User: The target is a response regulator from Cyanobacteriota, possibly just one domain of it.

Target sequence: MVQKILFIEDDDFNREVITEYLQLQGYDVCALPHGLTIKRDLADFQPDLILLDLKLPEVDGFTLIEKLKKSQWATIPIVILSAYSFPADKKRALRLGASRYLVKPALLREIEQAIEEEITN

Starting minibinder: QSKEAVFEFFEELYRESGFSEEEVERRMNKWFRLFEKKVEELGKELRAQGITLDPEELMEAAYKKVLFRR

Modelled complex:
């Protein structure tokens, strides 16, 4: 069974790097530069995990976490990958329901390991 | 770590995954073009903030903003 990752990241280079790596590790990845259509994307793709950058154009990443955790998709783990390194940002994301918070720059192996752990508990 | 270490990581990974030399070359050329675009975009962003870096400094700054490491 191929595990499915919805990845939201606005930087084209970083999005392509992480997507390529995860695909080579055997994941099915849907990578988007925005979270504007997140509910449609969730319905269509049905991911096992959401990998989410908090710094997104036109969408507050914290609001997106809260919205998802109050929806029918609340059981899908959310792993944050963010340049925001202040403890308050991490604390807020986790309080809103994110499963894991990774600070950029992160090792590719660290990102994949966090995904594997959160999908499998 | 140099900017070349990032590209060497993927080049090695592709070869270990059994891609042909043609496929490796094509994928590596894609990475080089994507990185050049990132350098250009960063330069535009910094100039909008009143910051101008020479090309080498700009390339190093772009590399440090890559979110992954080996």
């Amino acid at each position: 069974m191929v595990q499915k990752i919805l990845f939201i990241e606005d930087d084209d280079f970083n999005r392509e790097v992480i997507t390529e790596y995860l695909q080579l590790q055997g994941y099915d990845v849907c990578a988007l530069p925005h979270g504007l259509t997140i509910k449609r994307d969730l319905a269509d793709f049905q991911p096992d995990l959401i990998l989410l950058d908090l710094k997104l154009p036109e969408v507050d990443g914290f609001t997106l976490i809260e919205k998802l955790k109050k929806s029918q998709w609340a059981t899908i783990p959310i792993v944050i990958l963010s340049a925001y390194s202040f403890p308050a940002d991490k604390k807020r994301a986790l309080r809103l329901g994110a499963s894991r918070y990774l600070v950029k720059p992160a090792l590719l192996r660290e990102i994949e390991q966090a995904i594997e752990e959160e999908i499998t508990n | 770590q140099s900017k070349e270490a990032v590209f060497e990581f993927f080049e090695e990974l592709y070869r270990e995954s059994g891609f042909s030399e043609e496929e490796v070359e094509r994928r590596m050329n894609k990475w080089f073009r994507l990185f050049e675009k990132k350098v250009e975009e960063l330069g535009k962003e910094l100039r909008a903030q009143g910051i101008t870096l020479d090309p080498e400094e700009l390339m190093e700054a772009a590399y440090k903003k890559v979110l992954f490491r080996r």

How does this design sit on the target?

Advisor: Every structure and binding outcome here is computed, and none is measured. The binder's first helix lays F9, F10, L13 and Y14 across target V17, E20, Y21, L24 and L108. Its second helix covers target F13 and forms salt bridges with target D11, D12, E16 and E20. The binder's tail, from V66 onward, reaches target N14 and the loop around target P105.

User: Does Y63→W improve complementarity with the target?

Advisor: Yes, predicted binding improves. In the binder's third helix, Y63 has no steady target contact, whereas tryptophan rests against target F13, probably because its larger ring reaches farther. Binder R69 also gains a backbone hydrogen bond with target L108, while binder F10 leaves target E20. This variant becomes the incumbent, the best design so far and the base for further mutation.

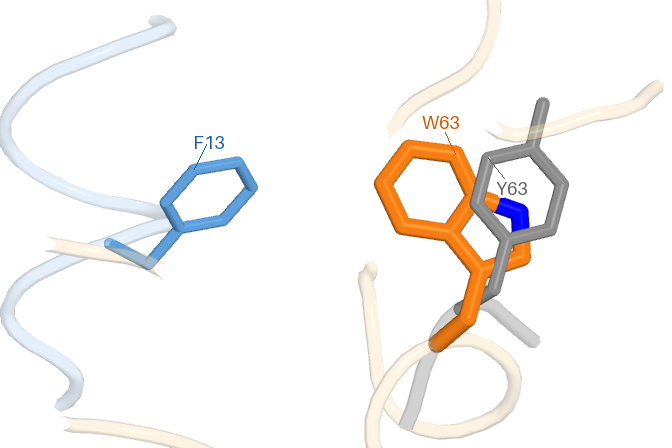
Y63→W beside target F13, with the old side chain gray, the new one orange and the target's residues blue. In every panel, a dashed line is a polar contact in that particular model; a bond that most other predictions lack is treated as absent in the text.

User: Does the W31→L variant lose affinity?

Advisor: No, it gains predicted affinity and is carried forward. In the second helix, W31 presses against target E16, V17 and E20, while leucine only grazes target F13, E16 and V17. Reduced contact does not explain the gain, though the smaller side chain may let the helix settle more comfortably.

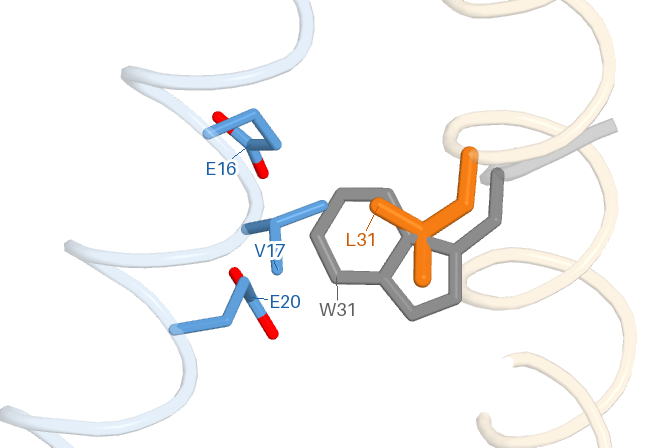
W31→L with target E16, V17 and E20.

User: Is Y14→K tolerated without loss of affinity?

Advisor: No, predicted affinity falls sharply, so Y14 stays. This first-helix tyrosine hydrogen-bonds to target E20 and lies against target L24. Lysine holds no steady contact, despite the acidic partner nearby. Packing shifts elsewhere too, with binder F10 losing target V17 and Y21, which suggests that a charge here unsettles the neighboring nonpolar surface.

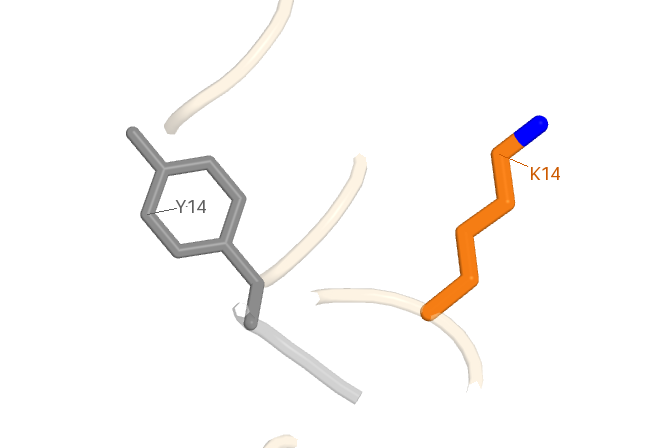
Y14→K, with the old binder laid onto the new pose.

User: Does binding survive F68→E intact?

Advisor: No, it is predicted to weaken, and F68 remains. This tail phenylalanine nestles among target F13, N14, V17, I18 and L108. Glutamate merely brushes target A83 and P105, the pose shifts, and binder L67 loses its backbone hydrogen bond to target N14. A carboxylate is probably a poor substitute for a ring on this largely hydrophobic patch.

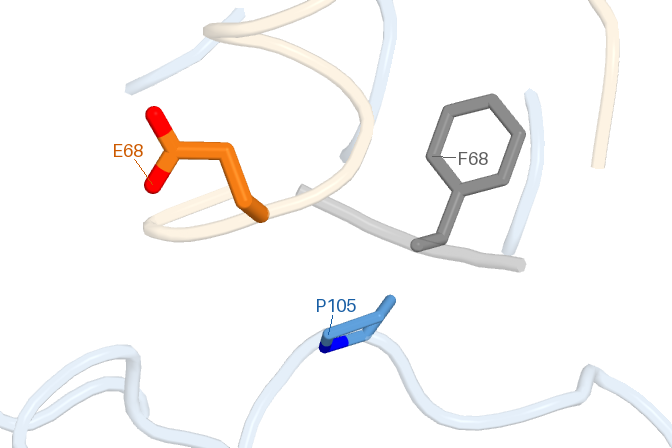
F68→E near target P105, with the old binder laid onto the new pose.

User: Does R69→G improve the fit at the interface?

Advisor: Yes, modelled binding improves, and G69 joins the incumbent. The tail arginine touches target P105 and L107 and pairs its backbone with target A106 and L108. Glycine only skims target A83 and K104. However, binder F9 gains target L108, binder L31 gains target V17, and the hydrogen bond to target N14 passes from binder L67 to V66. A more flexible tail may help the helices seat.

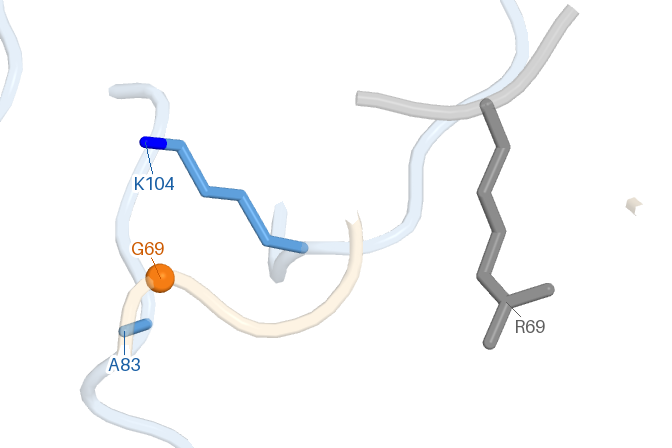
R69→G near target A83 and K104, with the old binder laid onto the new pose.

User: Does the L67→G variant lose affinity?

Advisor: No, predicted affinity is preserved, but without a gain the incumbent keeps L67. Leucine leans on target P105, whereas glycine makes backbone hydrogen bonds with target N14 and A106, and binder V66 gives up its own bond to N14. These exchanges in the tail may roughly cancel.

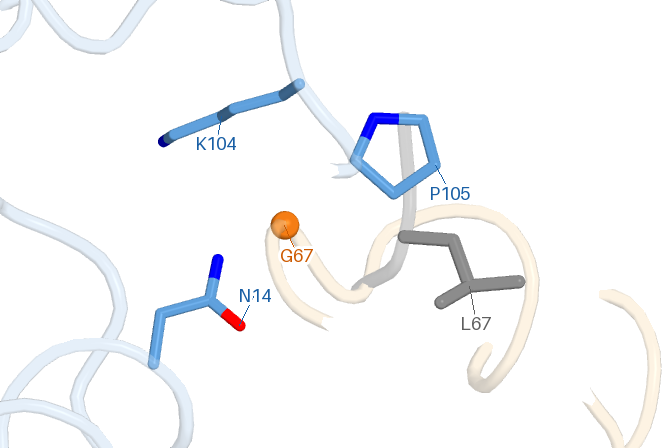
L67→G with target N14, K104 and P105.

User: Is F10→M tolerated?

Advisor: Yes, and computed affinity even improves, so M10 is kept. In the first helix, F10 contacts target V17, Y21 and L108, of which methionine retains only V17. Meanwhile, binder L31 gains target E16 and binder L34 gains target D12. A flexible side chain may allow the second helix to fit more closely.

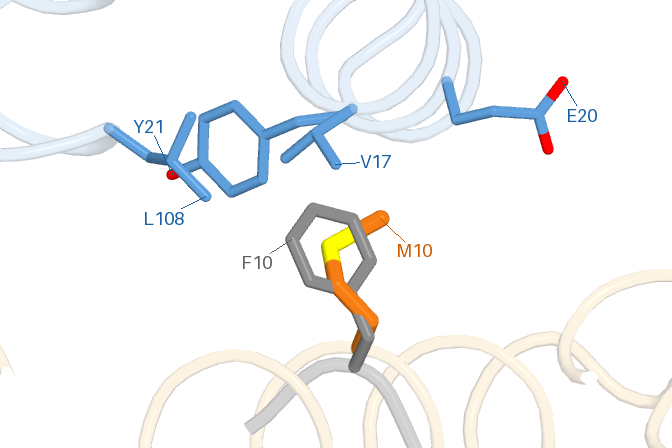
F10→M with target V17, E20, Y21 and L108.

User: With M10 in place, does binding survive Y14→K?

Advisor: No, predicted binding is far weaker, and Y14 stays. Tyrosine still engages target E20 and L24 in the incumbent. The lysine variant cannot be placed reliably on the target, so its contacts cannot be interpreted.

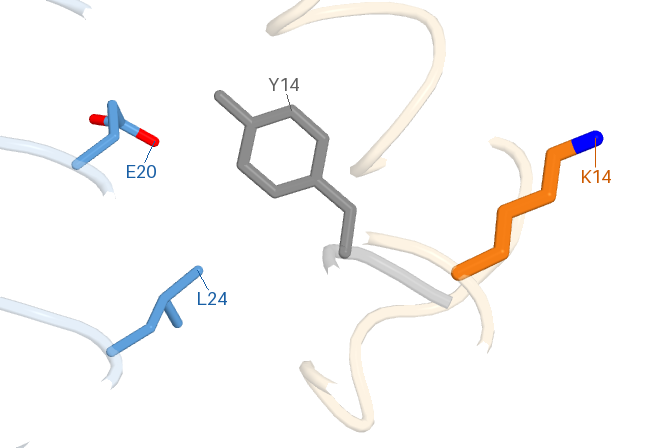
Y14→K laid onto the earlier design's pose, with target E20 and L24.

User: Does L67→A improve complementarity?

Advisor: No, predicted binding is essentially unchanged, and L67 is retained. Alanine trades leucine's contact with target P105 for packing against target N14 and K104, plus backbone hydrogen bonds with target N14 and A106. Together with the glycine trial, this suggests that the position can work through its backbone without a large side chain.

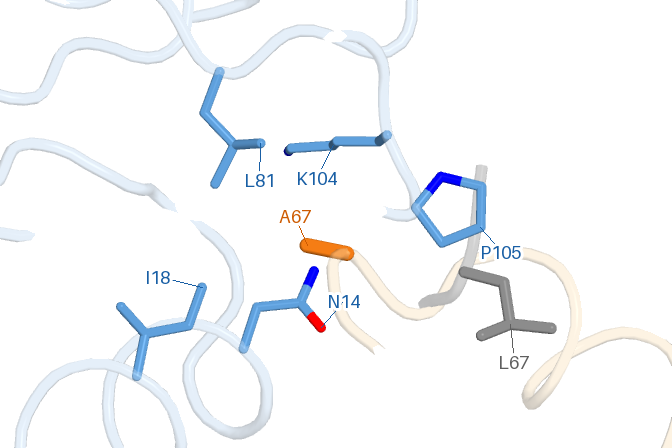
L67→A with target N14, I18, L81, K104 and P105, the old binder laid onto the new pose.

User: Does the V66→M variant lose affinity?

Advisor: Yes, it loses predicted affinity and is set aside. Both tail residues touch target F13 and hydrogen-bond through the backbone to target N14, so the contacts do not explain the loss.

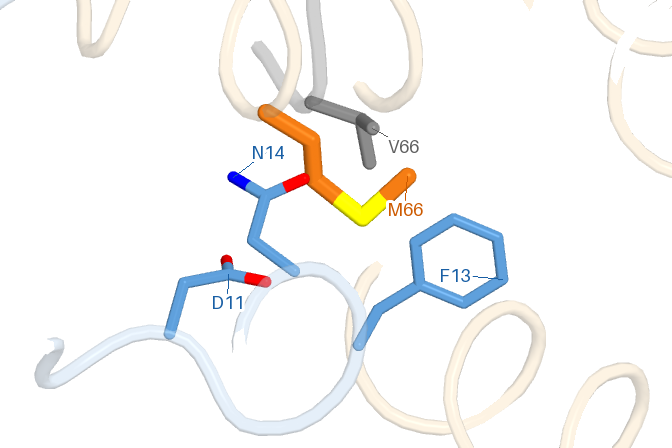
V66→M with target D11, F13 and N14.

User: Is Q1→M tolerated without loss of affinity?

Advisor: Yes, with expected affinity about the same, and the incumbent keeps Q1. At the binder's N-terminus, glutamine lies against target P105 and L107, while methionine touches only L107. A more hydrophobic side chain seems to add little here.

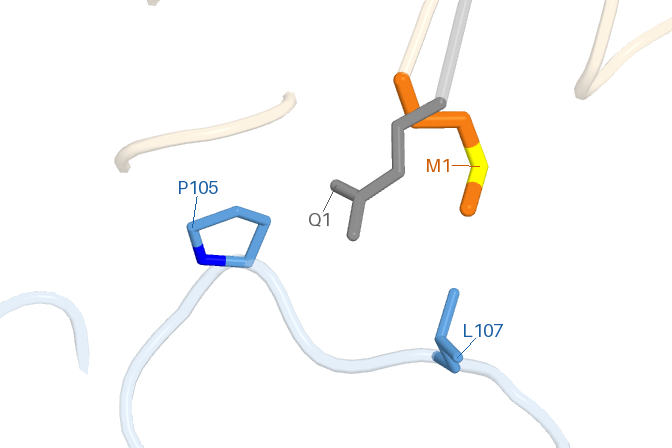
Q1→M with target P105 and L107.

User: Does binding survive F68→Y intact?

Advisor: Yes, it is predicted to hold, though the mutation is not adopted. In this incumbent, binder F68 rests on target P105 rather than in its earlier hydrophobic patch. Tyrosine does the same, so the ring appears sufficient and the hydroxyl brings no evident benefit.

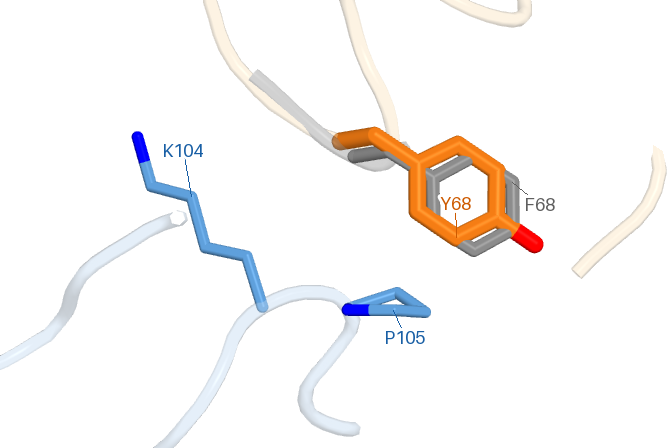
F68→Y with target K104 and P105.

User: Does F19→Y improve the fit?

Advisor: No, modelled binding stays level, and F19 remains. From the loop after the binder's first helix, either ring meets target L24, and the added hydroxyl finds no new partner on the target.

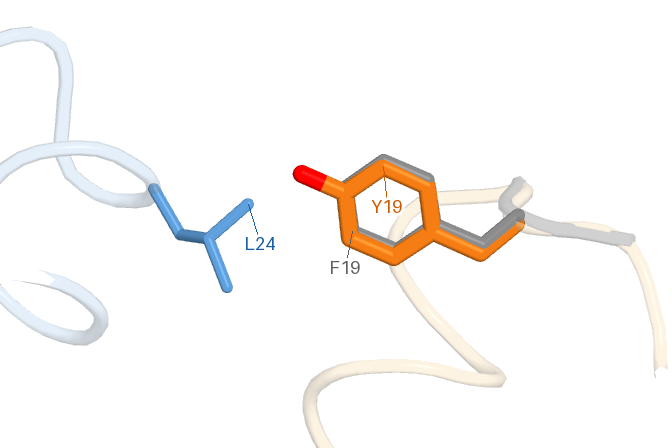
F19→Y with target L24.

User: Does the F9→V variant lose affinity?

Advisor: Yes, predicted affinity drops, so F9 stays. The first-helix phenylalanine covers target Y21 and L108, which valine scarcely reaches. Binder M10 picks up target E20 and Y21, but apparently cannot make up for the missing ring.

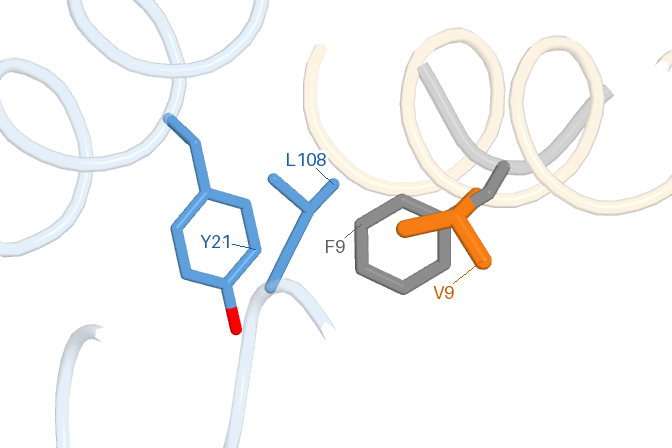
F9→V with target Y21 and L108.

User: Is V66→T tolerated?

Advisor: Yes, and predicted affinity improves, making this the incumbent. Threonine keeps valine's contact with target F13, while its backbone hydrogen bond moves from target N14 to K104. The backbone of binder K64 also bonds to target K104, and binder L67 regains target N14 as it and binder F68 leave target P105. Given the methionine result, a compact, branched side chain may suit this spot, with threonine's polarity favoring the rearranged tail.

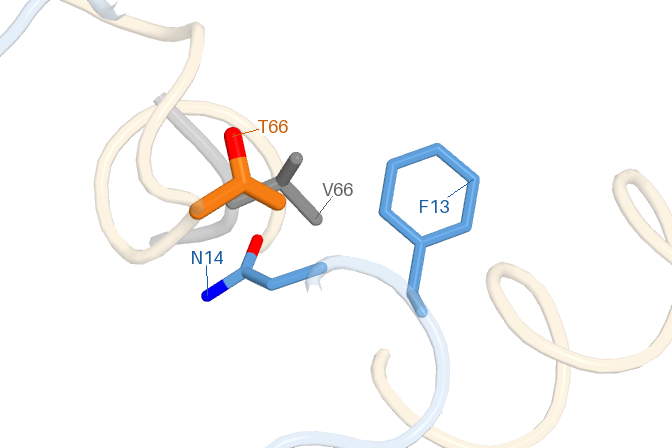
V66→T with target F13 and N14.

User: Does binding survive F35→W intact?

Advisor: Yes, computed binding is about equal, and the incumbent keeps F35. Either second-helix ring sits against target F13, and the larger one reaches nothing new.

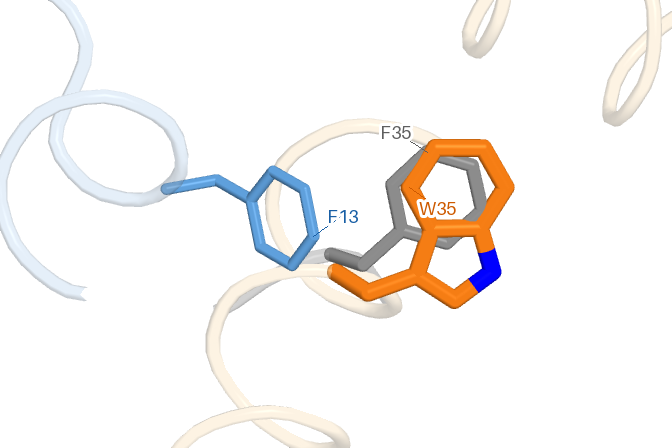
F35→W with target F13.

User: Does Y14→I improve complementarity?

Advisor: No, predicted binding is about the same, so Y14 remains. Isoleucine loses the hydrogen bond to target E20 and only lightly touches target E20 and L24, while binder M10 gains target E20 and Y21. The hydrogen bond therefore looks dispensable here, and lysine's penalty more likely reflects its charge and the loss of nonpolar packing.

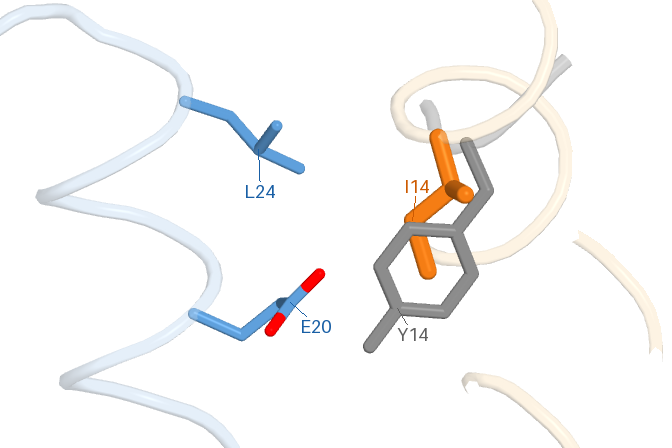
Y14→I with target E20 and L24.

User: Does the F68→T variant lose affinity?

Advisor: Yes, modelled affinity falls, and F68 is retained. In this incumbent, the ring is back among target F13, N14, V17, I18, A106 and L108. Threonine just grazes target A83 and K104, and the hydrogen bonds rearrange, with binder K64 and T66 both releasing target K104. As with glutamate, removing the ring seems to cost the tail its anchor.

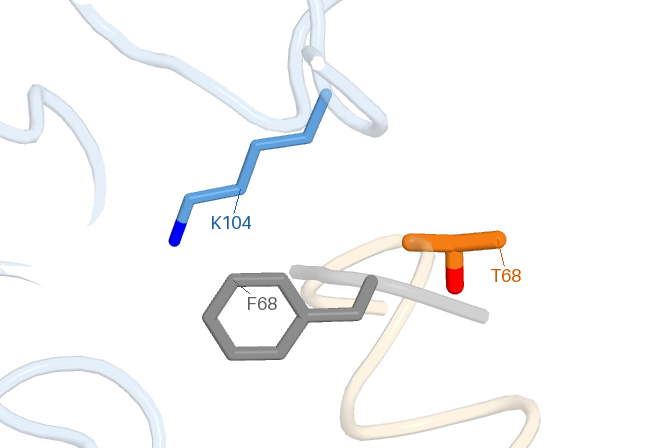
F68→T near target K104, with the old binder laid onto the new pose.

User: Is R70→T tolerated without loss of affinity?

Advisor: Yes, with predicted affinity essentially unchanged, and R70 stays. Both versions of the binder's last residue contact target P105, so the positive side chain appears unnecessary.

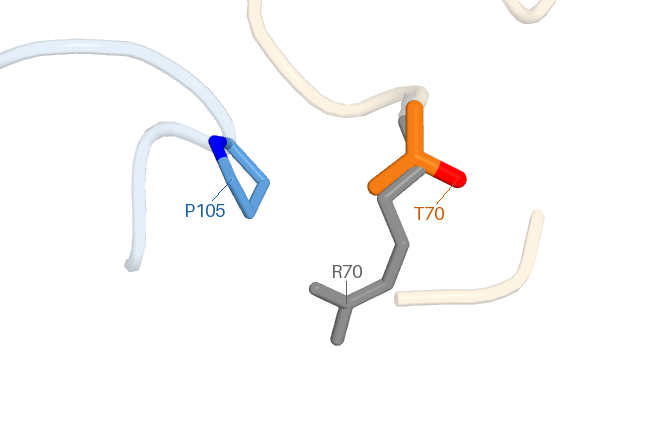
R70→T with target P105.

User: Which design is best overall?

Advisor: The incumbent carrying F10→M, W31→L, Y63→W, V66→T and R69→G. It is predicted to bind far better than the start, with a confidently modelled interface.

Final sequence: QSKEAVFEFMEELYRESGFSEEEVERRMNKLFRLFEKKVEELGKELRAQGITLDPEELMEAAWKKTLFGR

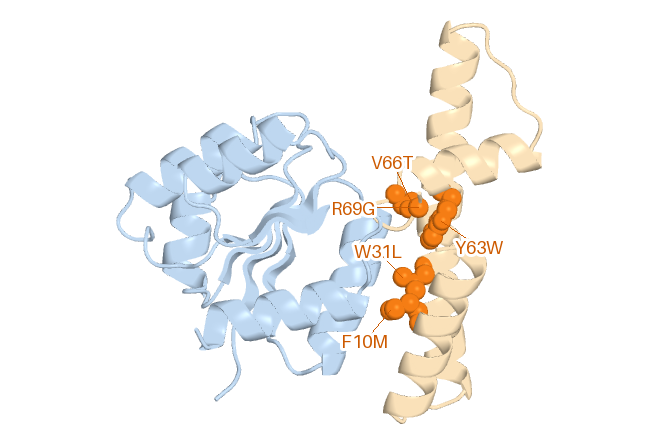
The final complex, with the target pale blue, the binder pale orange and side chains that differ from the start as orange spheres.

User: What does this target want from a binder?

Advisor: The predictions favor hydrophobic cover over target F13, V17, Y21, L24 and L108. On the binder, that means a large ring at 9, an aromatic anchor at 68, tryptophan at 63, and tyrosine or the nonpolar isoleucine at 14. More bulk is not always better, since methionine at 10 and leucine at 31 outperform the aromatics they replace.

In the binder's tail, they favor threonine at 66 and glycine at 69, with backbone hydrogen bonds to target N14, K104 and A106. Binder R27, K30, K37 and K38 pair with target E20, E16, D12 and D11 respectively, although no trial tests those salt bridges. Binder positions 1, 19, 35, 67 and 70 accept the mutations tried without improving.

The choices predicted to weaken binding, and so to avoid, are lysine at 14 above all, glutamate or threonine at 68, valine at 9 and methionine at 66.